# A helical minibinder against a Devosiaceae transcriptional regulator

A methionine just beyond a helix of the target, a transcriptional regulator from Devosiaceae, was the landmark of this site, with side chains from two binder helices converging on it. The binder was a 69-residue miniprotein. All structures here were computed, and every verdict on binding is a prediction from a modelled interface, with nothing measured.

Target sequence: MTPDFTPPELDQLLHQPTRTRIVAYLAARQEASFSELKRVLQLSDGNLKSHLQKLENAAYLQSHQLGGDGRPQSIYRLSKKGHAALVDYVKQLQVLMPTADLASEQHLSRPLAPKPTN

Starting binder: SYIEEYREHILALVKIIIKFGTDEEGVKELEEKLERLEKIDPKDEEAYYKMMKEVLDAAIEIMRKERKQ

Predicted complex (target, then binder):
Amino acid sequence: MTPDFTPPELDQLLHQPTRTRIVAYLAARQEASFSELKRVLQLSDGNLKSHLQKLENAAYLQSHQLGGDGRPQSIYRLSKKGHAALVDYVKQLQVLMPTADLASEQHLSRPLAPKPTN
Amino acid sequence: SYIEEYREHILALVKIIIKFGTDEEGVKELEEKLERLEKIDPKDEEAYYKMMKEVLDAAIEIMRKERKQ
Repeated sequence: MTPDFTPPELDQLLHQPTRTRIVAYLAARQEASFSELKRVLQLSDGNLKSHLQKLENAAYLQSHQLGGDGRPQSIYRLSKKGHAALVDYVKQLQVLMPTADLASEQHLSRPLAPKPTN
Repeated sequence: SYIEEYREHILALVKIIIKFGTDEEGVKELEEKLERLEKIDPKDEEAYYKMMKEVLDAAIEIMRKERKQ
């Protein structure tokens, strides 16, 4: 659909509380198994599986299974695309914050605010 | 408003990085910045959101460094 009065250009896949937590965790830890994500983020099996599928469909995650007789769980990591999307999402949130760009340090060239204690 | 929603989203993301990040020095710096943010009067919007951007810069730096640890 052609956007007409589109809300702010945030990544709709990442702008969802559960998916944000998943990708932030993977950015912080590099890799995690399904069980680890479920345990650490306190998610149900179905909820986590649904969100991981959406992220994989967008190519934001890669998964690998360790083969062989041990049958380990899937291991997830951010793809390069997913990592870049997360960084861009955070930068877009910075841009949407109300005052830093509008207030510009130029208008307050000499801030009268108290100096931070060293 | 959408500004409050974005703020909640940011804080959730930052708290995940603080709790689980492996870059101990970066995490400590991020945590200190978040503590400073929490001490700023939200009515001082310019100072508050300037500090919020510093918090997010620190989070971005951690995310970019995690693959080197």

The binder's first helix ran from the target's Met97, past Thr20, to Tyr25 and Arg29, while its third helix lay along the target's Val90 and Gln94. Each variant carried one binder edit and was compared with the template, the best design up to that point.

## The Arg29 patch and the rim

Against the target, F20R made for a far worse predicted binder. Phe20, at the end of the binder's first helix, had packed against the target's Tyr25, Arg29 and Val40, with a backbone hydrogen bond to Arg29. The arginine variant could not be placed reliably, perhaps because it brought a positive charge to a partly hydrophobic patch that already had one.

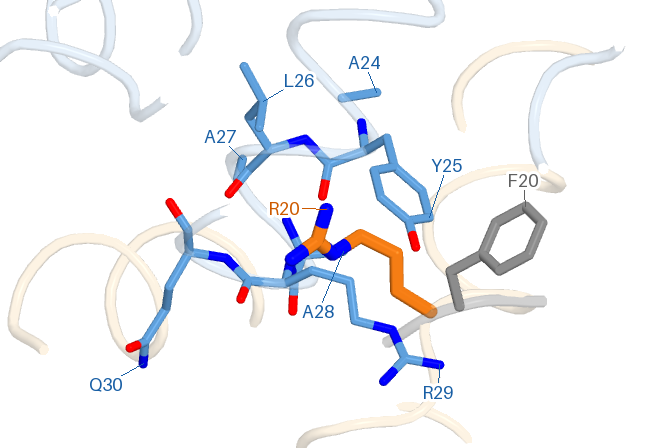
F20R laid onto the earlier pose near the target's Tyr25 and Arg29, with the old side chain gray, the new one orange and target residues blue. Throughout, dashed lines are the polar contacts of just the one model drawn; only those that persist from model to model count as bonds in the text.

With E45A, the binder was predicted to bind just as tightly. Glu45, in the third helix, had no consistent partner, and the alanine only grazed the target's Ala103.

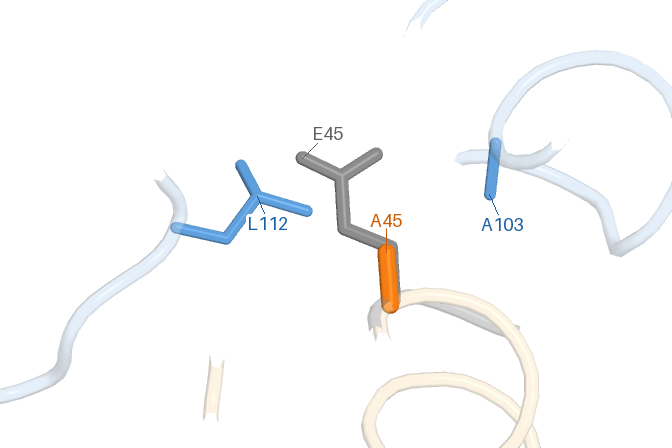
E45A near the target's Ala103 and Leu112, with the old binder laid onto the new pose.

As for R64H, modelled binding ended up about as before. The third-helix arginine had sat near the like charge of the target's Lys91, whereas histidine packed on Val87. That looked like a favorable exchange, but it brought no clear gain, and Arg64 stayed.

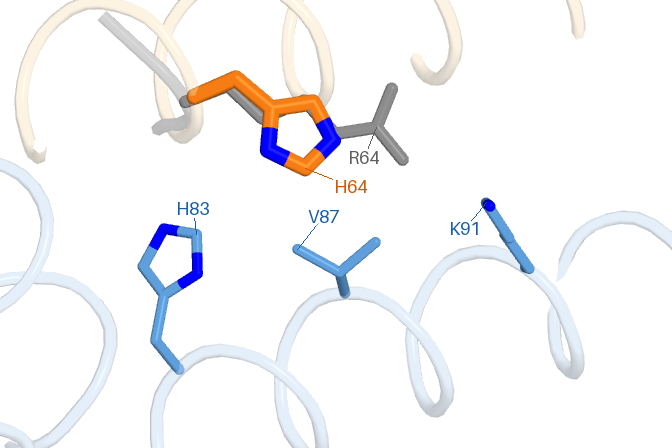
R64H with the target's His83, Val87 and Lys91.

T22S seemed not to matter for predicted binding. Thr22, in the loop after the first helix, had rested on the target's Arg29. Serine, a methyl group smaller, gave up that contact, which was apparently dispensable.

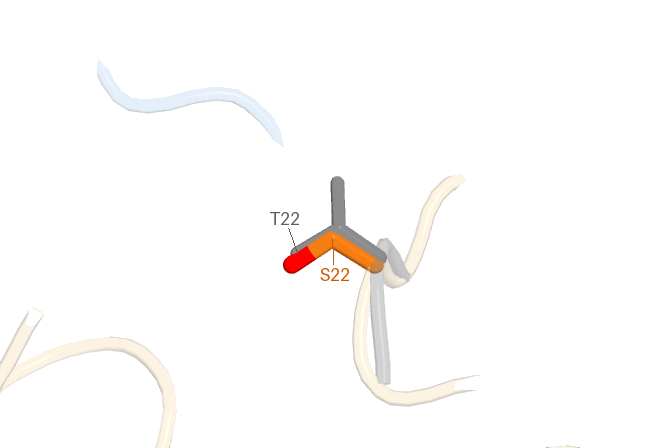
T22S, with the old binder laid onto the new pose and no target residue close enough to draw.

## Along the Gln94 helix and its neighbors

D57Q made for a better predicted binder and became the template. Both aspartate and glutamine hydrogen-bonded from the third helix to the target's Gln94, but the binder's Lys53, a turn away, now also packed on Met97 and hydrogen-bonded to its backbone. The longer, neutral amide may have freed that lysine from the pull of a nearby carboxylate.

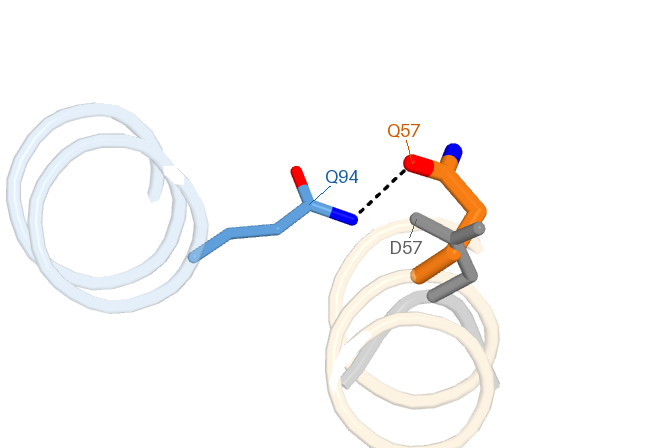
D57Q with the target's Gln94.

With F20V, the binder was expected to bind less tightly. Valine still packed on the target's Tyr25 and Arg29 and added Ala28, but lost Val40 and the backbone hydrogen bond to Arg29. A short, branched side chain probably could not cover what the ring had.

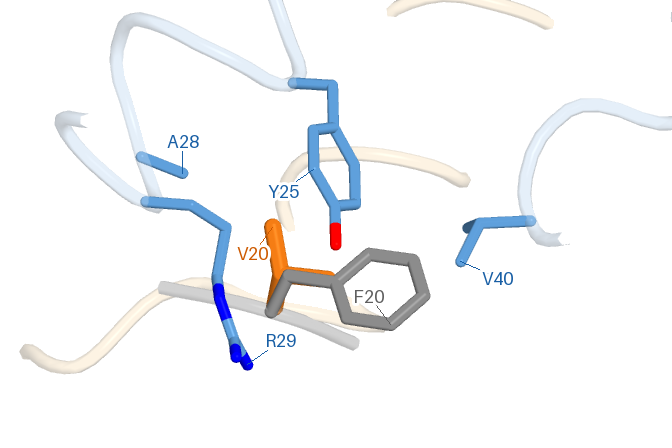
F20V with the target's Tyr25, Ala28, Arg29 and Val40.

As for M52E, the binder ended up binding worse in the model. Met52, in the third helix, had packed on the target's Met97, which glutamate scarcely reached. The binder's Ile3 also left Pro98, its Ile10 left Met97, and its His9 lost a hydrogen bond to Tyr89. New contacts from Met63 and Arg67 at the binder's far end did not compensate, suggesting that the charge had unsettled a hydrophobic cluster.

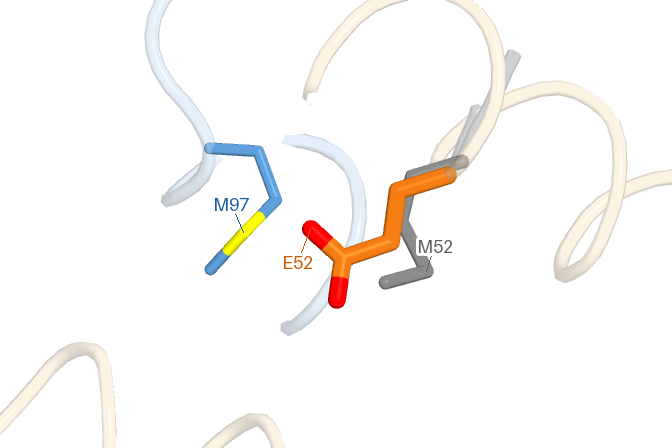
M52E with the target's Met97.

I60D seemed to hurt predicted binding severely. Ile60, in the third helix, had packed against the target's Val90 and Lys91, whereas aspartate only brushed that helix. The binder's Ile3, Ile10 and Leu13 also came off Pro98, Leu93 and Val90 respectively, although its Ala12 and Ile16 picked up Arg21. A short carboxylate, costly to strip of water, was probably a poor partner for this nonpolar surface.

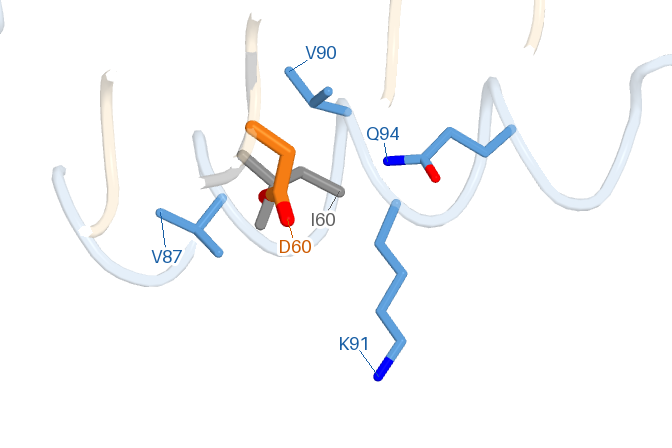
I60D with the target's Val87, Val90, Lys91 and Gln94.

## Around His15, Met97 and His83

E5H left the binder's predicted affinity essentially unchanged. Glu5, early in the first helix, had only skimmed the target's His15, and histidine found no lasting contact, so little was at stake.

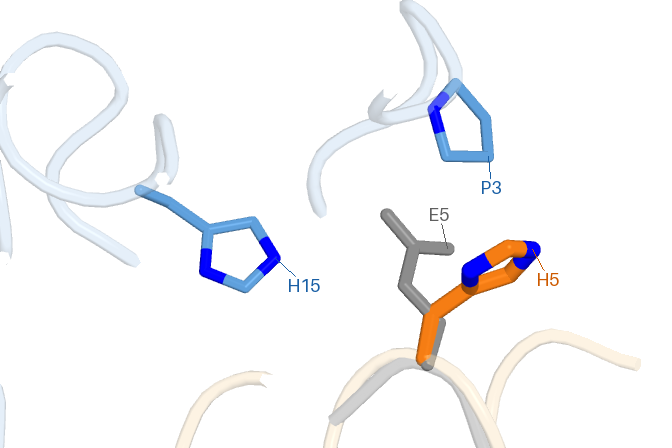
E5H with the target's Pro3 and His15.

With M52F, the modelled binder held the target less tightly. Phenylalanine packed on the target's Met97 as methionine had, but the binder's Ile10 again lost its contact there, while its Thr22 regained the distant Arg29. Since both a charge and a rigid ring had this effect, the cluster probably depended on methionine's flexible shape as well as its hydrophobicity.

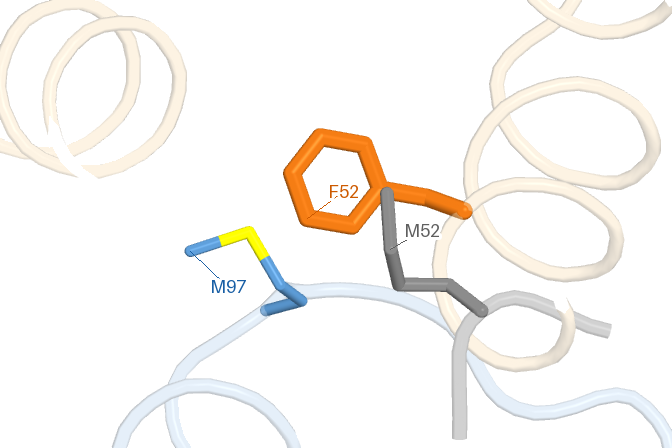
M52F with the target's Met97.

As for R67K, predicted binding stayed about where it was. Arg67, just past the third helix, had lain against the target's Lys80 and His83. Lysine kept the charge and the His83 contact, and losing Lys80 had no evident cost.

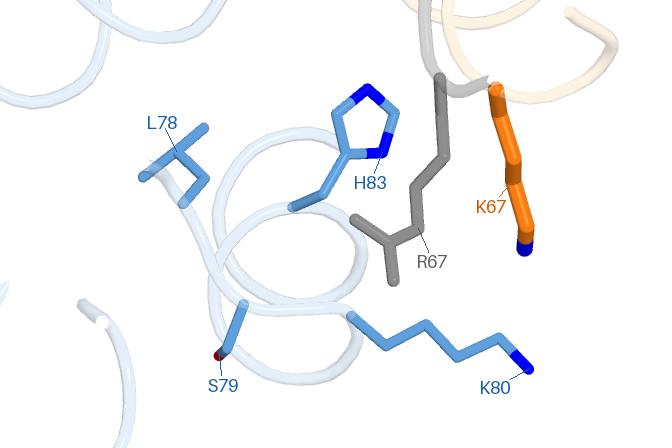
R67K with the target's Lys80 and His83.

E5Y seemed to make no difference to computed binding. Tyrosine packed on the target's His15 and Pro17, a fuller contact than glutamate had made, but the binder's Ile3 slipped off Pro98. The changes may have cancelled, or this edge may simply have contributed little.

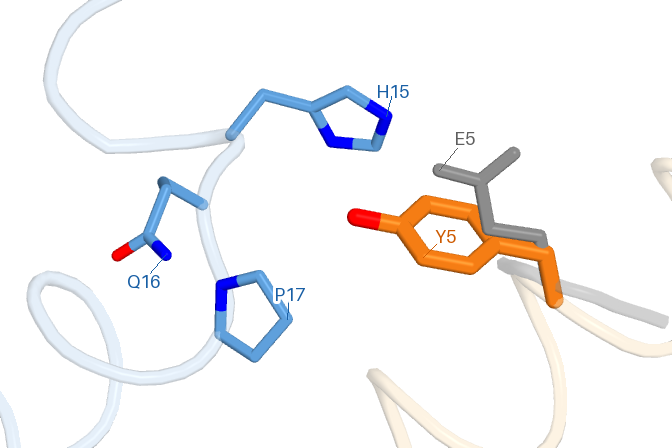
E5Y with the target's His15, Gln16 and Pro17.

K53T made for a worse predicted binder. Lys53 had reached from the third helix across the target's Gln94, Met97 and Thr99, hydrogen-bonding to the backbone of Gln94 and Met97. Threonine kept only packing on Gln94 and the bond from its own backbone to that residue, and the binder's His9 lost its bond to Tyr89. Lysine's length likely mattered, since it could deliver an amino group to backbone carbonyls at the end of the target's helix.

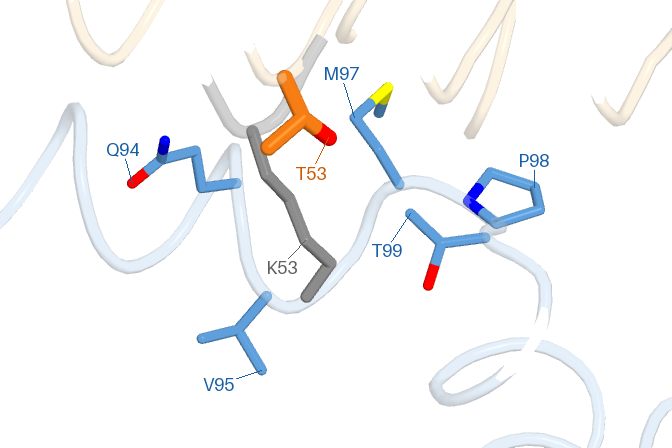
K53T with the target's Gln94, Met97 and Thr99.

## The first helix and the binder's surface

With H9N, the binder was predicted to bind more tightly, and this variant became the template, with Gln57 retained. His9 had packed on the target's His15, Gln16 and Pro17 and hydrogen-bonded to Thr20 and Tyr89. Asparagine gave up that packing but kept those bonds, settled against Thr20 and added a hydrogen bond to the backbone of Leu14. The binder's Ala12 and Ile16 also met Arg21. The compact amide, both donor and acceptor, seemed to fit this polar pocket better than the ring.

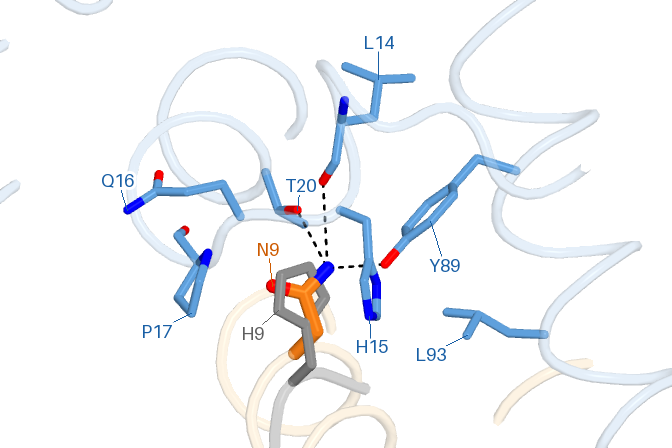
H9N with the target's Leu14, His15, Thr20 and Tyr89.

As for D44E, the binder was expected to bind about as well as before. Neither acid made a steady target contact from the loop preceding the third helix. The binder's Tyr6 lost its contact with Pro7 without apparent penalty.

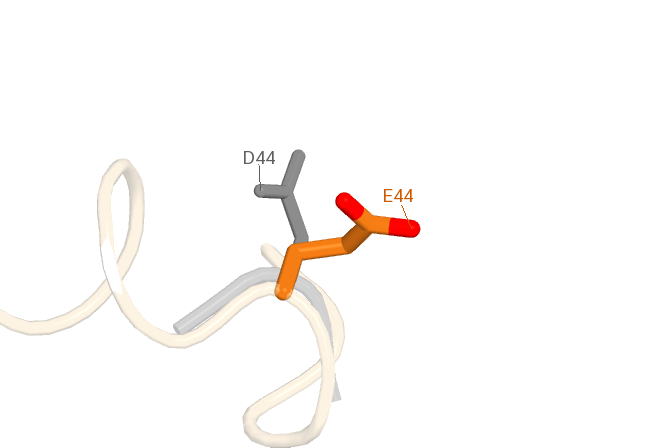
D44E, with no target residue close enough to draw.

Y2L seemed to have no bearing on predicted binding. Tyr2, at the start of the first helix, had packed on the target's Phe5, and leucine had no regular partner. That aromatic pairing was presumably peripheral.

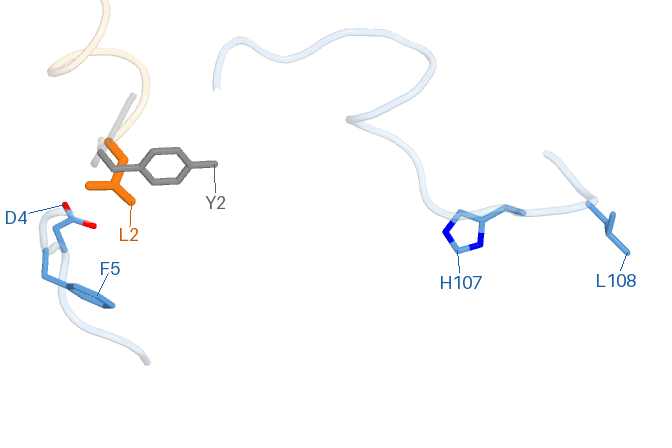
Y2L with the target's Asp4, Phe5, His107 and Leu108.

F20D made for a much worse binder in the prediction. Aspartate retained packing on the target's Tyr25 and Arg29 and the backbone bond to Arg29, but lost Val40, and the binder's Glu66 left Ala27. A charge complementary to Arg29 did not rescue it. With both charges faring worse than valine, the patch appeared to need nonpolar cover more than an ion pair.

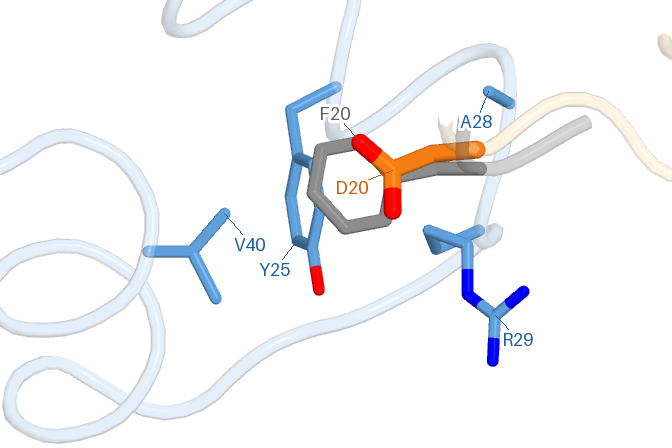
F20D with the target's Tyr25, Ala28, Arg29 and Val40.

With F20Y, the binder was modelled as binding just as tightly. Tyrosine reproduced the packing on the target's Tyr25, Arg29 and Val40, along with the backbone bond. It was the only replacement here to keep Val40 and the only one tolerated, which pointed to the aromatic ring as the useful feature. The hydroxyl added no evident benefit, so Phe20 stayed.

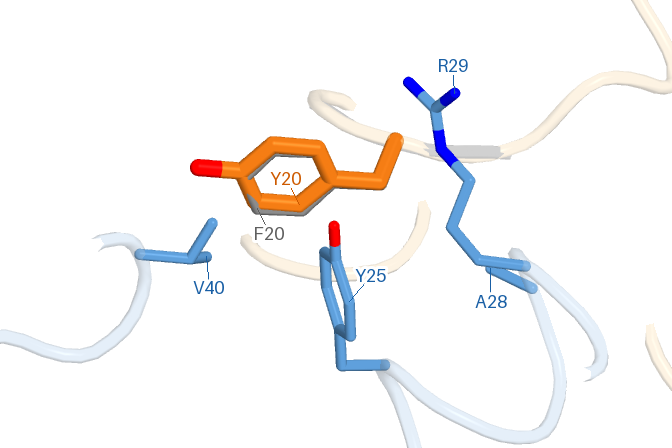
F20Y with the target's Tyr25, Ala28, Arg29 and Val40.

As for Y6H, predicted binding ended up worse. Tyr6, in the first helix, had nestled among the target's Pro7, Leu10, His15, Leu93, Leu96 and Met97. Histidine gained a hydrogen bond to His15 but lost Pro7, Leu10 and Met97. The smaller, more polar ring probably left too much of this hydrophobic hollow unfilled.

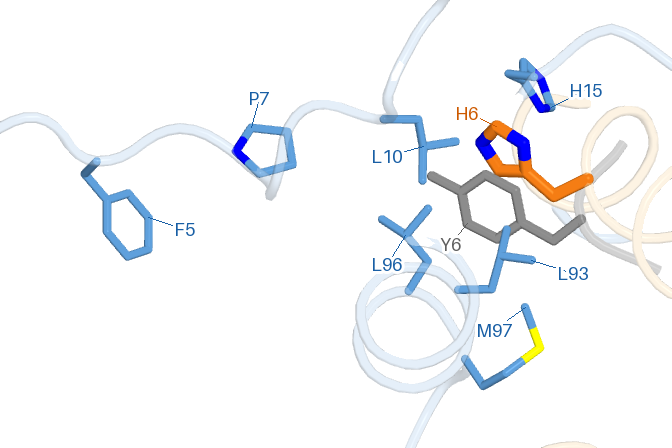
Y6H with the target's Pro7, Leu10, His15, Leu93, Leu96 and Met97.

## The whole interface

The best design carried D57Q and H9N. It was predicted to bind better than the starting binder, with a confidently modelled interface.

Final binder: SYIEEYRENILALVKIIIKFGTDEEGVKELEEKLERLEKIDPKDEEAYYKMMKEVLQAAIEIMRKERKQ

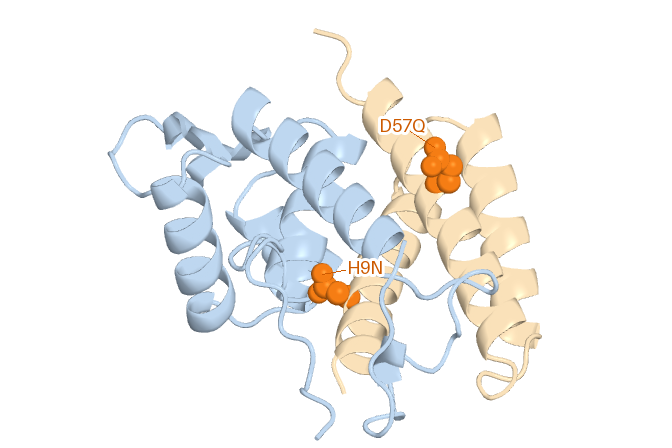
The whole final complex, with the target pale blue, the binder pale orange and the side chains that differ from the start as orange spheres.

The predictions favored well-fitted nonpolar side chains at the main packing sites. These were a large aromatic at binder position 6 for the hollow by the target's Leu93 and Leu96, methionine at 52 against Met97, isoleucine at 60 against Val90, and phenylalanine or tyrosine at 20 across Tyr25, Arg29 and Val40. The binder's Ile10, Leu13, Ile16, Tyr49, Leu56 and Met63 filled out this surface but were never varied.

Among polar residues, the models favored asparagine at binder position 9 for the target's Thr20, Tyr89 and Leu14 backbone, glutamine at 57 for Gln94, and a long lysine at 53 for the backbone of Gln94 and Met97. Binder positions 2, 5, 22, 44, 45, 64 and 67 accepted the edits tried without gain. By these predictions, the things to avoid were charge at 20, 52 or 60, smaller side chains at 6, 20 or 53, and a rigid ring at 52.